Scientist: A tryptophan in a loop, right after a strand, is the standout feature of this site. Around it lie strand residues, helix residues with nonpolar side chains, and an arginine. The target is annotated as the rod shape-determining protein MreB from Halomonadaceae, perhaps only one domain of it, and the binder is a nanobody.

Target: MLTLLQDDVMIDVRVAAEGRDDECEAIVRPATDRQRHDLGRAAVGQAWMAWTPTGSELRTIKFMPPKPLRDRDSRELLKSYRFALRVAETYEVTTLALPLPEQAGLSRPEEVLEGELIHTLLGECGALRHLRHLRLHASGEQEAVRYADRLADHQRRHGQSA
Starting binder: QVQLVESGGGLVQAGGSLRLSCAASGAISILNVMTWFRQAPGKEREFVAAVDLNDGGTTYLPSVKGRFTISRDNAKNTVYLQMSSLKPEDTAVYYCGGSTIPGAVFAEQYDYWGQGTQVTVSS

Computed backbone of the complex, before any changes:
Amino acid sequence: MLTLLQDDVMIDVRVAAEGRDDECEAIVRPATDRQRHDLGRAAVGQAWMAWTPTGSELRTIKFMPPKPLRDRDSRELLKSYRFALRVAETYEVTTLALPLPEQAGLSRPEEVLEGELIHTLLGECGALRHLRHLRLHASGEQEAVRYADRLADHQRRHGQSA
Amino acid sequence: QVQLVESGGGLVQAGGSLRLSCAASGAISILNVMTWFRQAPGKEREFVAAVDLNDGGTTYLPSVKGRFTISRDNAKNTVYLQMSSLKPEDTAVYYCGGSTIPGAVFAEQYDYWGQGTQVTVSS
């Protein structure tokens, strides 16, 4: 299990279905198929704070990555993740659970796009004044290992420069 | 096709109160949320408070929560921002925004804007 520190943000990867009840202050969830239908293609790439009736305590950020995920949609995928982090910053969230693409219901991205996603997330950390822990939720062990390996590669390349 | 008109801005002493109004007209049934943003000199527009036009749910920027209250008068299609315990750092142009995207918090998610109303809080 890897924990990376990037710009004062601790980042780790966990399998979402593992019975771990560790609660983040907020969670990112993909838009439902109904929401995608109602909001249309103009909302692809966006993120927003979900509004719930009185009595809801879980802070939920919705985002709308492209679905299905196609090669030409890589910008919108990265934008949706970037905007999810910016929504969290706007609401001064300190601990955030963020689904990796397969956990968010997408097909596995191309290998180069998986790398671009990690670089995008790490690149945003310098702008996050409030976030201290970013938990990446994986759909299963295979997704978890792929992204944990990318975080470890980043740490080796940047954490050992001196 | 949607028109938003803000009013109620002005100069107020620190610790004072002010109520902003945003009157909506036109094809307002397409809106899911109305929101107050503010822009201080040299800064980007900042989300302040939103009201969901379907269920009335409200969301606040944490730094204003407890001091500001957003509300809606459905009969007048008007949204209000009641500001209390005002501080010099609340000084900004306040903008009313309308969006078809529920829970939108970024300015680029808003297609409809008022012209803004100045709020100045003196110490």
């Amino acid at each position: 299990m890897l924990t990376l520190l990037q710009d004062d943000v601790m980042i780790d990867v966990r399998v979402a279905a593992e019975g771990r009840d560790d609660e983040c202050e907020a969670i990112v969830r993909p838009a439902t198929d109904r929401q995608r239908h109602d909001l249309g293609r103009a909302a692809v790439g966006q993120a927003w704070m979900a509004w719930t009736p009185t009595g809801s305590e879980l802070r939920t950020i919705k985002f709308m990555p492209p679905k299905p995920l196609r090669d030409r949609d890589s910008r919108e995928l990265l934008k949706s993740y970037r905007f999810a982090l910016r929504v969290a910053e706007t609401y001064e969230v300190t601990t955030l659970a963020l689904p990796l693409p397969e956990q968010a219901g997408l097909s596995r991205p191309e290998e180069v796009l998986e790398g671009e996603l990690i670089h995008t997330l790490l690149g945003e950390c310098g702008a996050l004044r409030h976030l201290r822990h970013l938990r990446l939720h994986a759909s299963g062990e295979q997704e978890a290992v792929r992204y944990a390996d990318r975080l470890a590669d980043h740490q080796r390349r940047h954490g050992q420069s001196a | 096709q949607v028109q938003l008109v803000e009013s109620g801005g002005g100069l107020v002493q620190a610790g004072g109160s002010l109520r902003l109004s945003c009157a909506a007209s036109g094809a307002i049934s397409i809106l899911n949320v109305m929101t107050w943003f503010r822009q201080a000199p040299g800064k980007e527009r900042e989300f302040v408070a939103a009201v969901d036009l379907n269920d009335g749910g409200t969301t606040y920027l944490p730094s204003v929560k407890g001091r500001f209250t957003i509300s809606r008068d459905n009969a007048k299609n008007t949204v209000y921002l009641q500001m209390s315990s005002l501080k010099p750092e609340d000084t900004a142009v306040y903008y009313c925004g309308g969006s078809t995207i529920p829970g939108a918090v970024f300015a680029e998610q808003y297609d409809y804007w008022g012209q803004g109303t100045q709020v100045t809080v003196s110490s």

Colleague: That tryptophan is the target's W51. Nobody has measured binding here: the poses and the effects alike come out of a structure prediction model. Numbering simply runs along each chain, so it won't match the usual antibody schemes. The starting binder has no trustworthy placement on the target, so its contacts can't be listed.

Scientist: Take the binder's G103->D, in CDR3. With no reliable pose, I can't say what G103 touches. Is it true, as I suspect, that this candidate is predicted to bind more poorly than the incumbent?

Colleague: Yes, it is predicted to bind more poorly, so G103 stays. The candidate has no dependable pose either, so contacts can't explain the drop. Aspartate does bring both bulk and charge where glycine has neither, which may be the trouble.

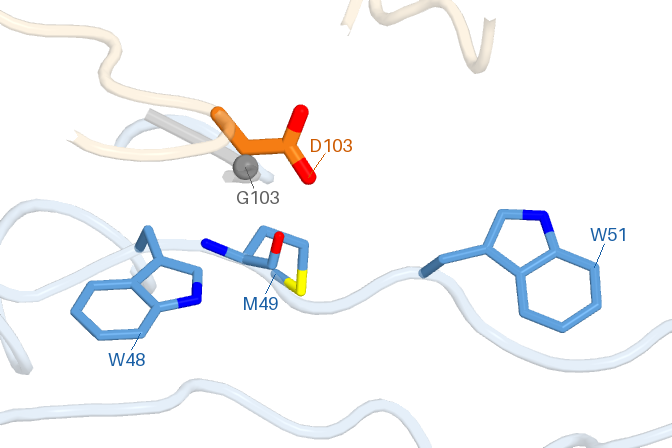
Close-up of G103->D, with the old side chain in gray, the new one in orange and the target's W48, M49 and W51 in blue. The close-ups each come from a single predicted structure, whose polar contacts are dashed; a bond that most other predictions lack is treated as absent in the text.

Scientist: Next, V105->M, also in CDR3, again with no known contacts for the old residue. Does the swap affect predicted binding?

Colleague: It seems to: binding is predicted to weaken, and V105 is kept. The pose is still uncertain. Both side chains are nonpolar, so the longer, larger methionine may simply suit the spot less well.

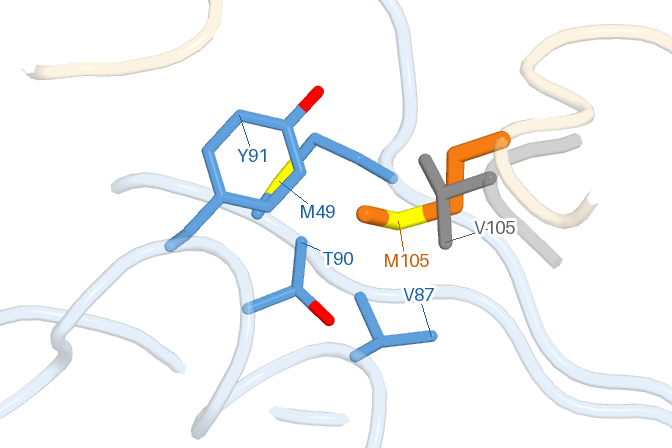
Close-up of V105->M, with the target's M49, V87, T90 and Y91.

Scientist: How should P102->Q in CDR3 rank against the incumbent? P102's contacts are unknown too.

Colleague: Below it, by prediction, so the starting binder remains the incumbent. There is still no settled pose. Glutamine swaps a nonpolar ring for a polar chain, a plausible but unproven cause.

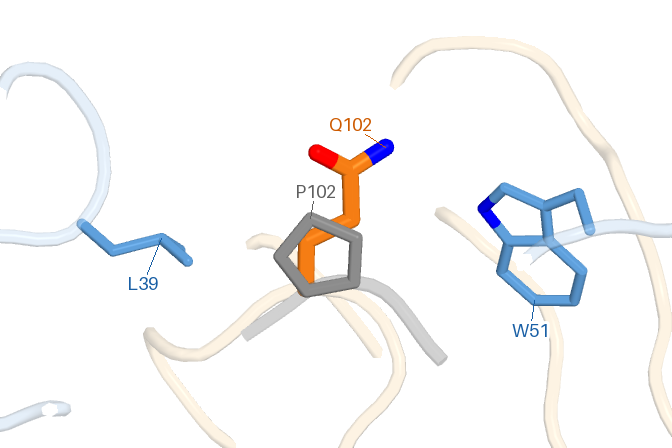
Close-up of P102->Q, with the target's L39 and W51.

Scientist: Now G57->R in CDR2, where the glycine has no assignable contacts. Would this candidate outcompete the incumbent?

Colleague: Plausibly it would: it is predicted to bind better, and it becomes the incumbent. The pose can now be read. R57 lies against the target's W51, T52 and P53, and its side chain hydrogen-bonds to the backbone of T52. A long, polar side chain probably gains contacts there that glycine cannot make.

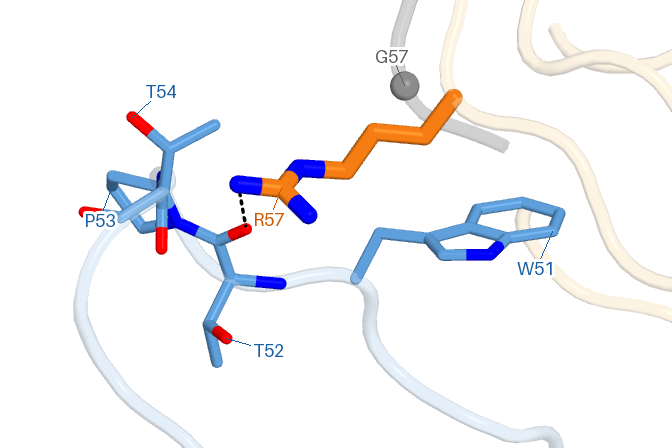
Close-up of G57->R, with the target's W51, T52, P53 and T54.

Scientist: Three swaps together: D52->R and T58->V in CDR2, and F106->Y in CDR3. In the incumbent, D52 rests on the target's W51, T58 just grazes it, and F106 sits against R86 and V87. Is it true that this candidate is predicted to bind more poorly?

Colleague: Yes, far more poorly, and all three swaps are dropped. The confident pose disappears, so no new contacts can be named. The trio can't be untangled, though tyrosine does put a polar hydroxyl where F106 had a purely nonpolar ring.

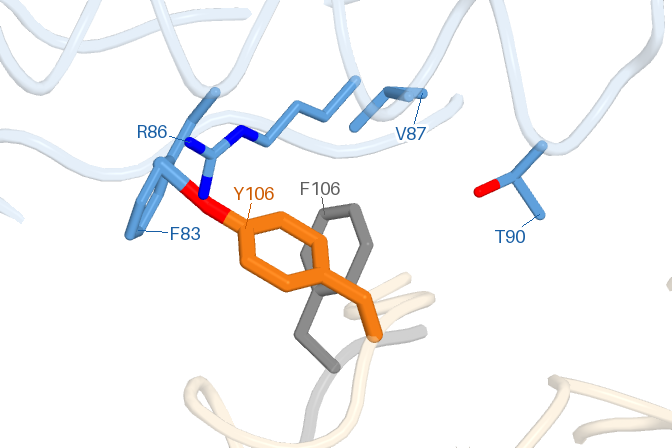
Close-up of F106->Y, with the target's F83, R86, V87 and T90.

Scientist: Does R57->M matter? R57 is the residue touching the target's W51, T52 and P53, with its hydrogen bond to the T52 backbone.

Colleague: It seems to: binding is predicted to weaken greatly, so R57 stays. The pose is no longer reliable. Methionine can't offer arginine's charge or its hydrogen bond, which probably matters in this version of the binder.

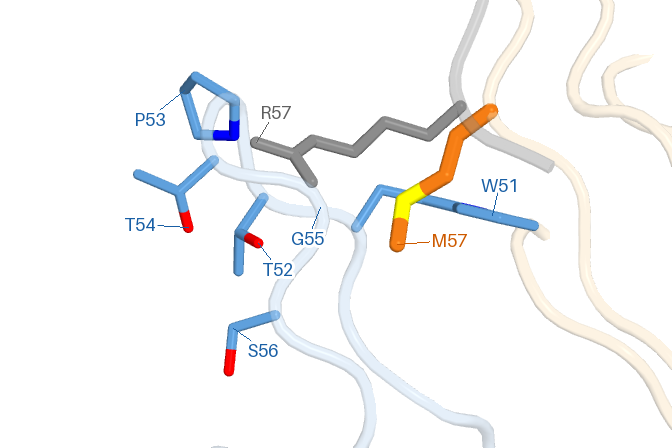
Close-up of R57->M, with the target's W51, T52, P53, T54, G55 and S56.

Scientist: How does F106->W rank, made alone this time? F106 still lies on the target's R86 and V87.

Colleague: Far below the incumbent, by prediction, and F106 is retained. Again the model finds no firm placement. Tryptophan is nonpolar enough but considerably larger, so size is the likelier problem.

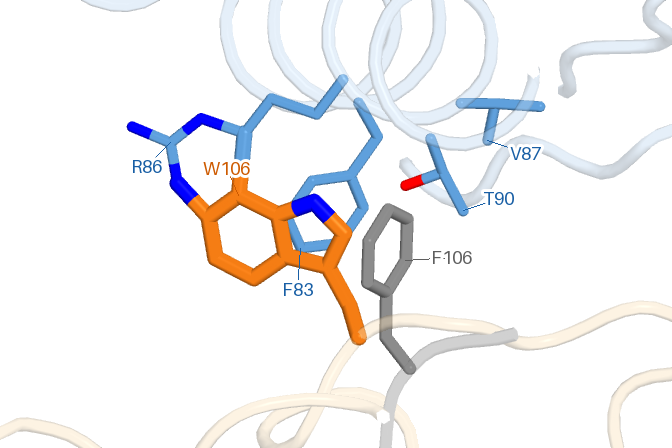
Close-up of F106->W, with the target's F83, R86, V87 and T90.

Scientist: D52->Y, then. D52 packs against the target's W51. Would the candidate outcompete the incumbent?

Colleague: No, plausibly it would lose: predicted binding is worse, and D52 stays. Yet Y52 still packs against W51, and the binder's F47 even picks up the target's Y91. The contacts don't explain this result.

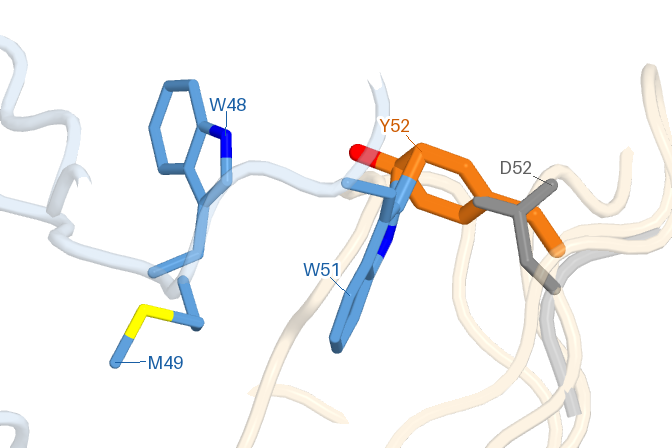
Close-up of D52->Y, with the target's W48, M49 and W51.

Scientist: Another trio: V33->F in CDR1, D52->F in CDR2 and G103->W in CDR3. V33 has no steady target contact, D52 rests on W51, and G103 pairs backbone to backbone with the target's M49. Is this candidate predicted to bind more poorly?

Colleague: Yes, far more poorly, and the incumbent is unchanged. No confident pose survives. Each swap adds a large ring, and one of them lands where a bare glycine runs beside M49. Crowding there is a reasonable suspicion, but the trio doesn't isolate it.

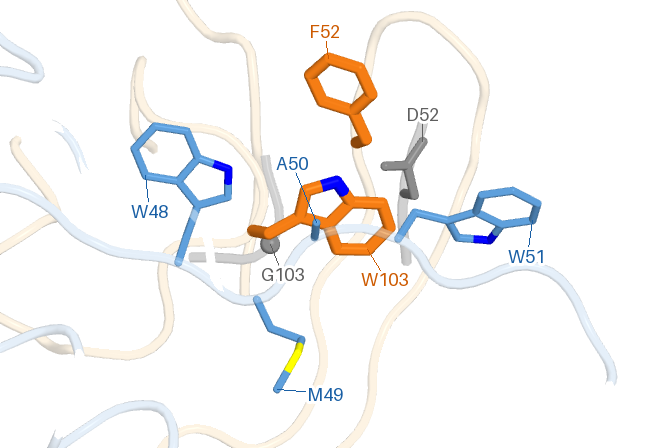
Close-up of G103->W and D52->F, with the target's W48, M49, A50 and W51.

Scientist: Consider R57->G and T59->F in CDR2 with F106->M in CDR3. R57 has its contacts with W51, T52 and P53 and the hydrogen bond, T59 touches the target's W51 and Y91, and F106 touches R86 and V87. Does the set affect binding?

Colleague: It seems to: binding is predicted to improve, and all three carry forward. G57 now only skims W51, and the bond to T52 is gone. F59 covers M49, A50, W51 and Y91, while M106 reaches F83 as well as R86 and V87. Elsewhere, the binder's F47 meets T90 and V105 meets M49. The larger nonpolar surface of F59 probably helps, but credit can't be divided among the three.

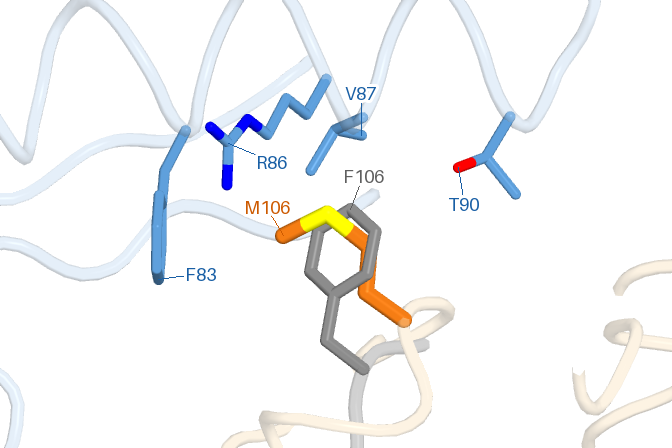
Close-up of F106->M, with the target's F83, R86, V87 and T90.

Scientist: How should T58->L, F59->W and G103->L rank together? T58 grazes W51, F59 covers M49, A50, W51 and Y91, and G103 keeps its backbone pairing with M49.

Colleague: Far below the incumbent, by prediction, so none is kept. The pose is lost. All three side chains grow, so excess bulk is a fair guess, with no way to say which swap does the damage.

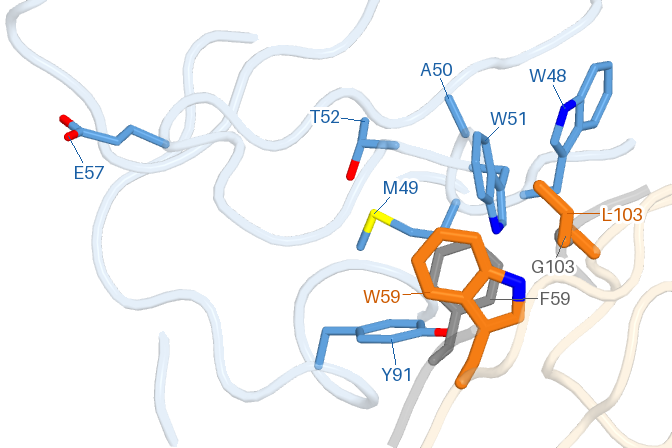
Close-up of F59->W and G103->L, with the target's W48, M49, A50, W51, T52, E57 and Y91.

Scientist: T58->N, T100->L and M106->F: would that candidate win? T58 grazes W51, T100 grazes the target's L39, and M106 packs on F83, R86 and V87.

Colleague: No, plausibly it would lose; it is predicted to bind worse, and M106 stays along with the two threonines. N58 and L100 touch their neighbors as lightly as before. F106 gives up F83, and the contacts of F47 with T90 and V105 with M49 vanish too. Methionine's more slender chain may suit the spot by F83 better than a ring, though three swaps were made at once.

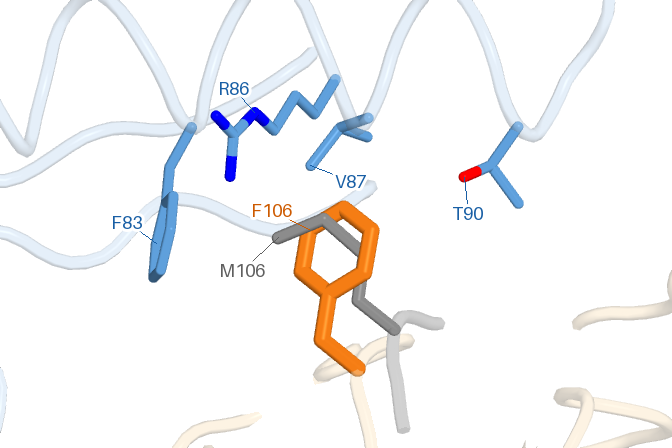
Close-up of M106->F, with the target's F83, R86, V87 and T90.

Scientist: Back to D52, which packs on W51. Is it true that D52->N is predicted to bind more poorly?

Colleague: No, predicted binding is comparable, and the incumbent keeps its aspartate. N52 packs on W51 just as D52 did. The two are nearly the same size, so the negative charge seems to contribute little here.

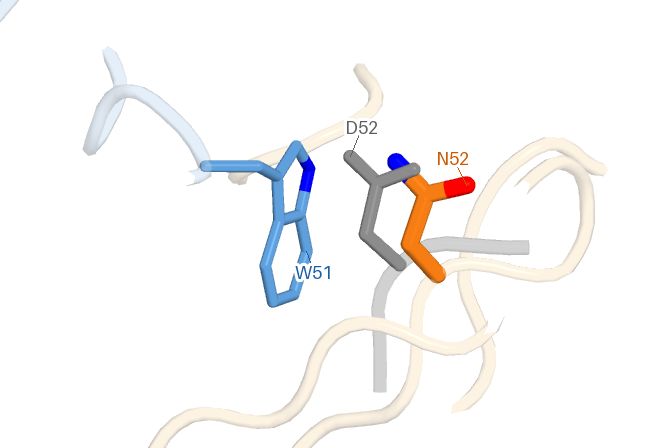
Close-up of D52->N, with the target's W51.

Scientist: Does combining D55->W in CDR2 with V105->W and E108->Y in CDR3 affect binding? D55 grazes W51, V105 packs on M49, V87 and T90, and E108 touches F83 and forms a salt bridge with the target's R86.

Colleague: It seems to: binding is predicted to weaken greatly, and the swaps are discarded. No credible pose remains. Tyrosine can't replace glutamate's charge opposite R86, and the two tryptophans add much bulk. Any of these could be responsible.

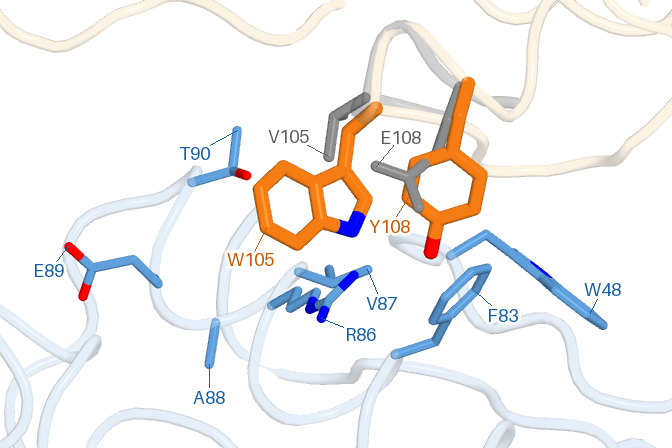
Close-up of V105->W and E108->Y, the variant laid onto the earlier design's pose, with the target's W48, F83, R86, V87, A88, E89 and T90.

Scientist: Where does T58->V rank by itself? T58 only grazes W51.

Colleague: Level with the incumbent, by prediction, so T58 simply stays. V58 has no steady contact with the target. Valine is close to threonine in size, and the contact given up was marginal, which probably explains the tie.

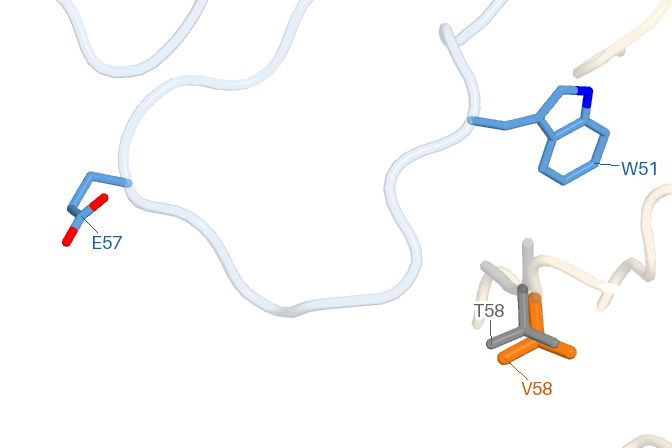
Close-up of T58->V, with the target's W51 and E57.

Scientist: Would D55->S, F59->T and E108->A together outcompete the incumbent? D55 grazes W51, F59 covers M49, A50, W51 and Y91, and E108 has F83 and its salt bridge to R86.

Colleague: No, plausibly it would lose, and by a wide margin in the prediction. The incumbent stands. The pose falls apart. The candidate gives up a large nonpolar ring and an acid facing an arginine, both likely losses, but they can't be weighed separately.

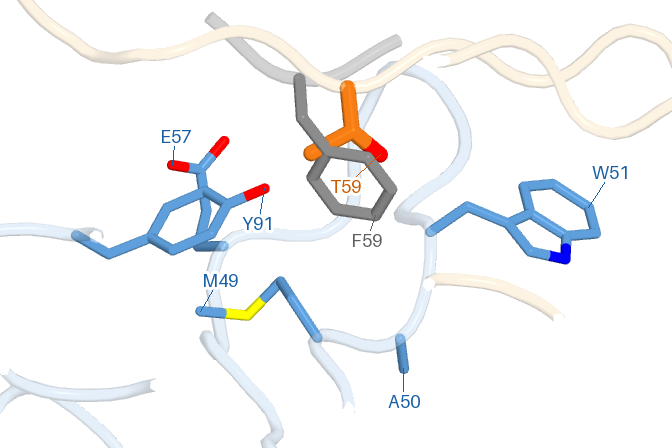
Close-up of F59->T, with the target's M49, A50, W51, E57 and Y91.

Scientist: S99->G in CDR3. S99 has no steady contact with the target. Is this candidate predicted to bind more poorly?

Colleague: No, it is predicted to bind far more strongly, and G99 is carried forward. G99 touches nothing steadily either. Elsewhere, T58's backbone gains a hydrogen bond to W51 and the binder's Q109 packs on F83, while F47 loses T90, F59 loses Y91 and P102 loses L39. Such a mixed exchange doesn't account for so large a gain.

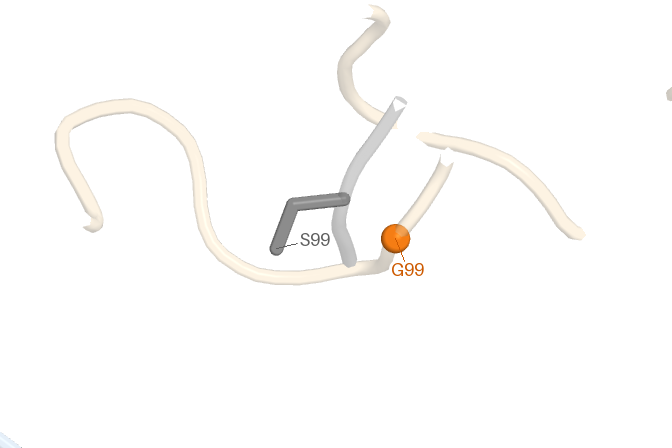
Close-up of S99->G, with no target residue close enough to be drawn.

Scientist: Then that candidate is the overall best of the series. What does it keep from the start?

Colleague: Everything except three positions: T59->F, S99->G and F106->M. Residue 57 is glycine again. It is predicted to bind far better than the starting binder, and its modelled interface is confident.

Final binder: QVQLVESGGGLVQAGGSLRLSCAASGAISILNVMTWFRQAPGKEREFVAAVDLNDGGTFYLPSVKGRFTISRDNAKNTVYLQMSSLKPEDTAVYYCGGGTIPGAVMAEQYDYWGQGTQVTVSS

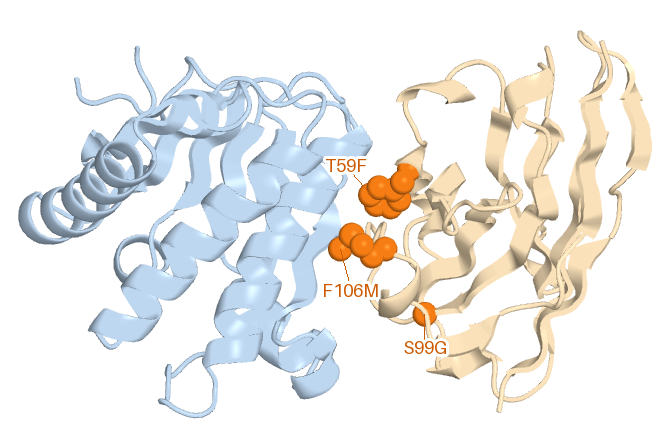
The whole final complex, with the target in pale blue, the binder in pale orange and the side chains that differ from the start as orange spheres.

Scientist: So what does this target want from a binder?

Colleague: Around W51 and M49, the predictions favor phenylalanine at binder position 59: threonine and tryptophan there both appeared in sets that fared far worse, though never alone. Position 58 offers W51 a backbone hydrogen bond, and its side chain looked interchangeable between threonine and valine before that bond appeared. At 52, aspartate or asparagine serves, and tyrosine is worse.

Keep glycine at 103, where the backbone pairs with M49; every replacement tried lost, though only aspartate was tested alone. Beside the helix, the predictions favor a modest nonpolar residue at 105, such as valine, against V87, T90 and Y91. At 106 they favor methionine over F83 and R86; phenylalanine is workable, tryptophan alone is far worse. Glutamate at 108 looks worth keeping near F83 and R86, although the final model lists only its F83 contact.

I101 on A43, Q46 and W48, P62 on Y91 and E92, and Q109, hydrogen-bonded to Q46 and the A47 backbone, also carry the interface, but no swap tested them. Arginine at 57 helped early, yet the best design does without it. Glycine at 99 is strongly favored for reasons the contacts don't show. Above all, avoid oversized rings at 106 and side chains at 103.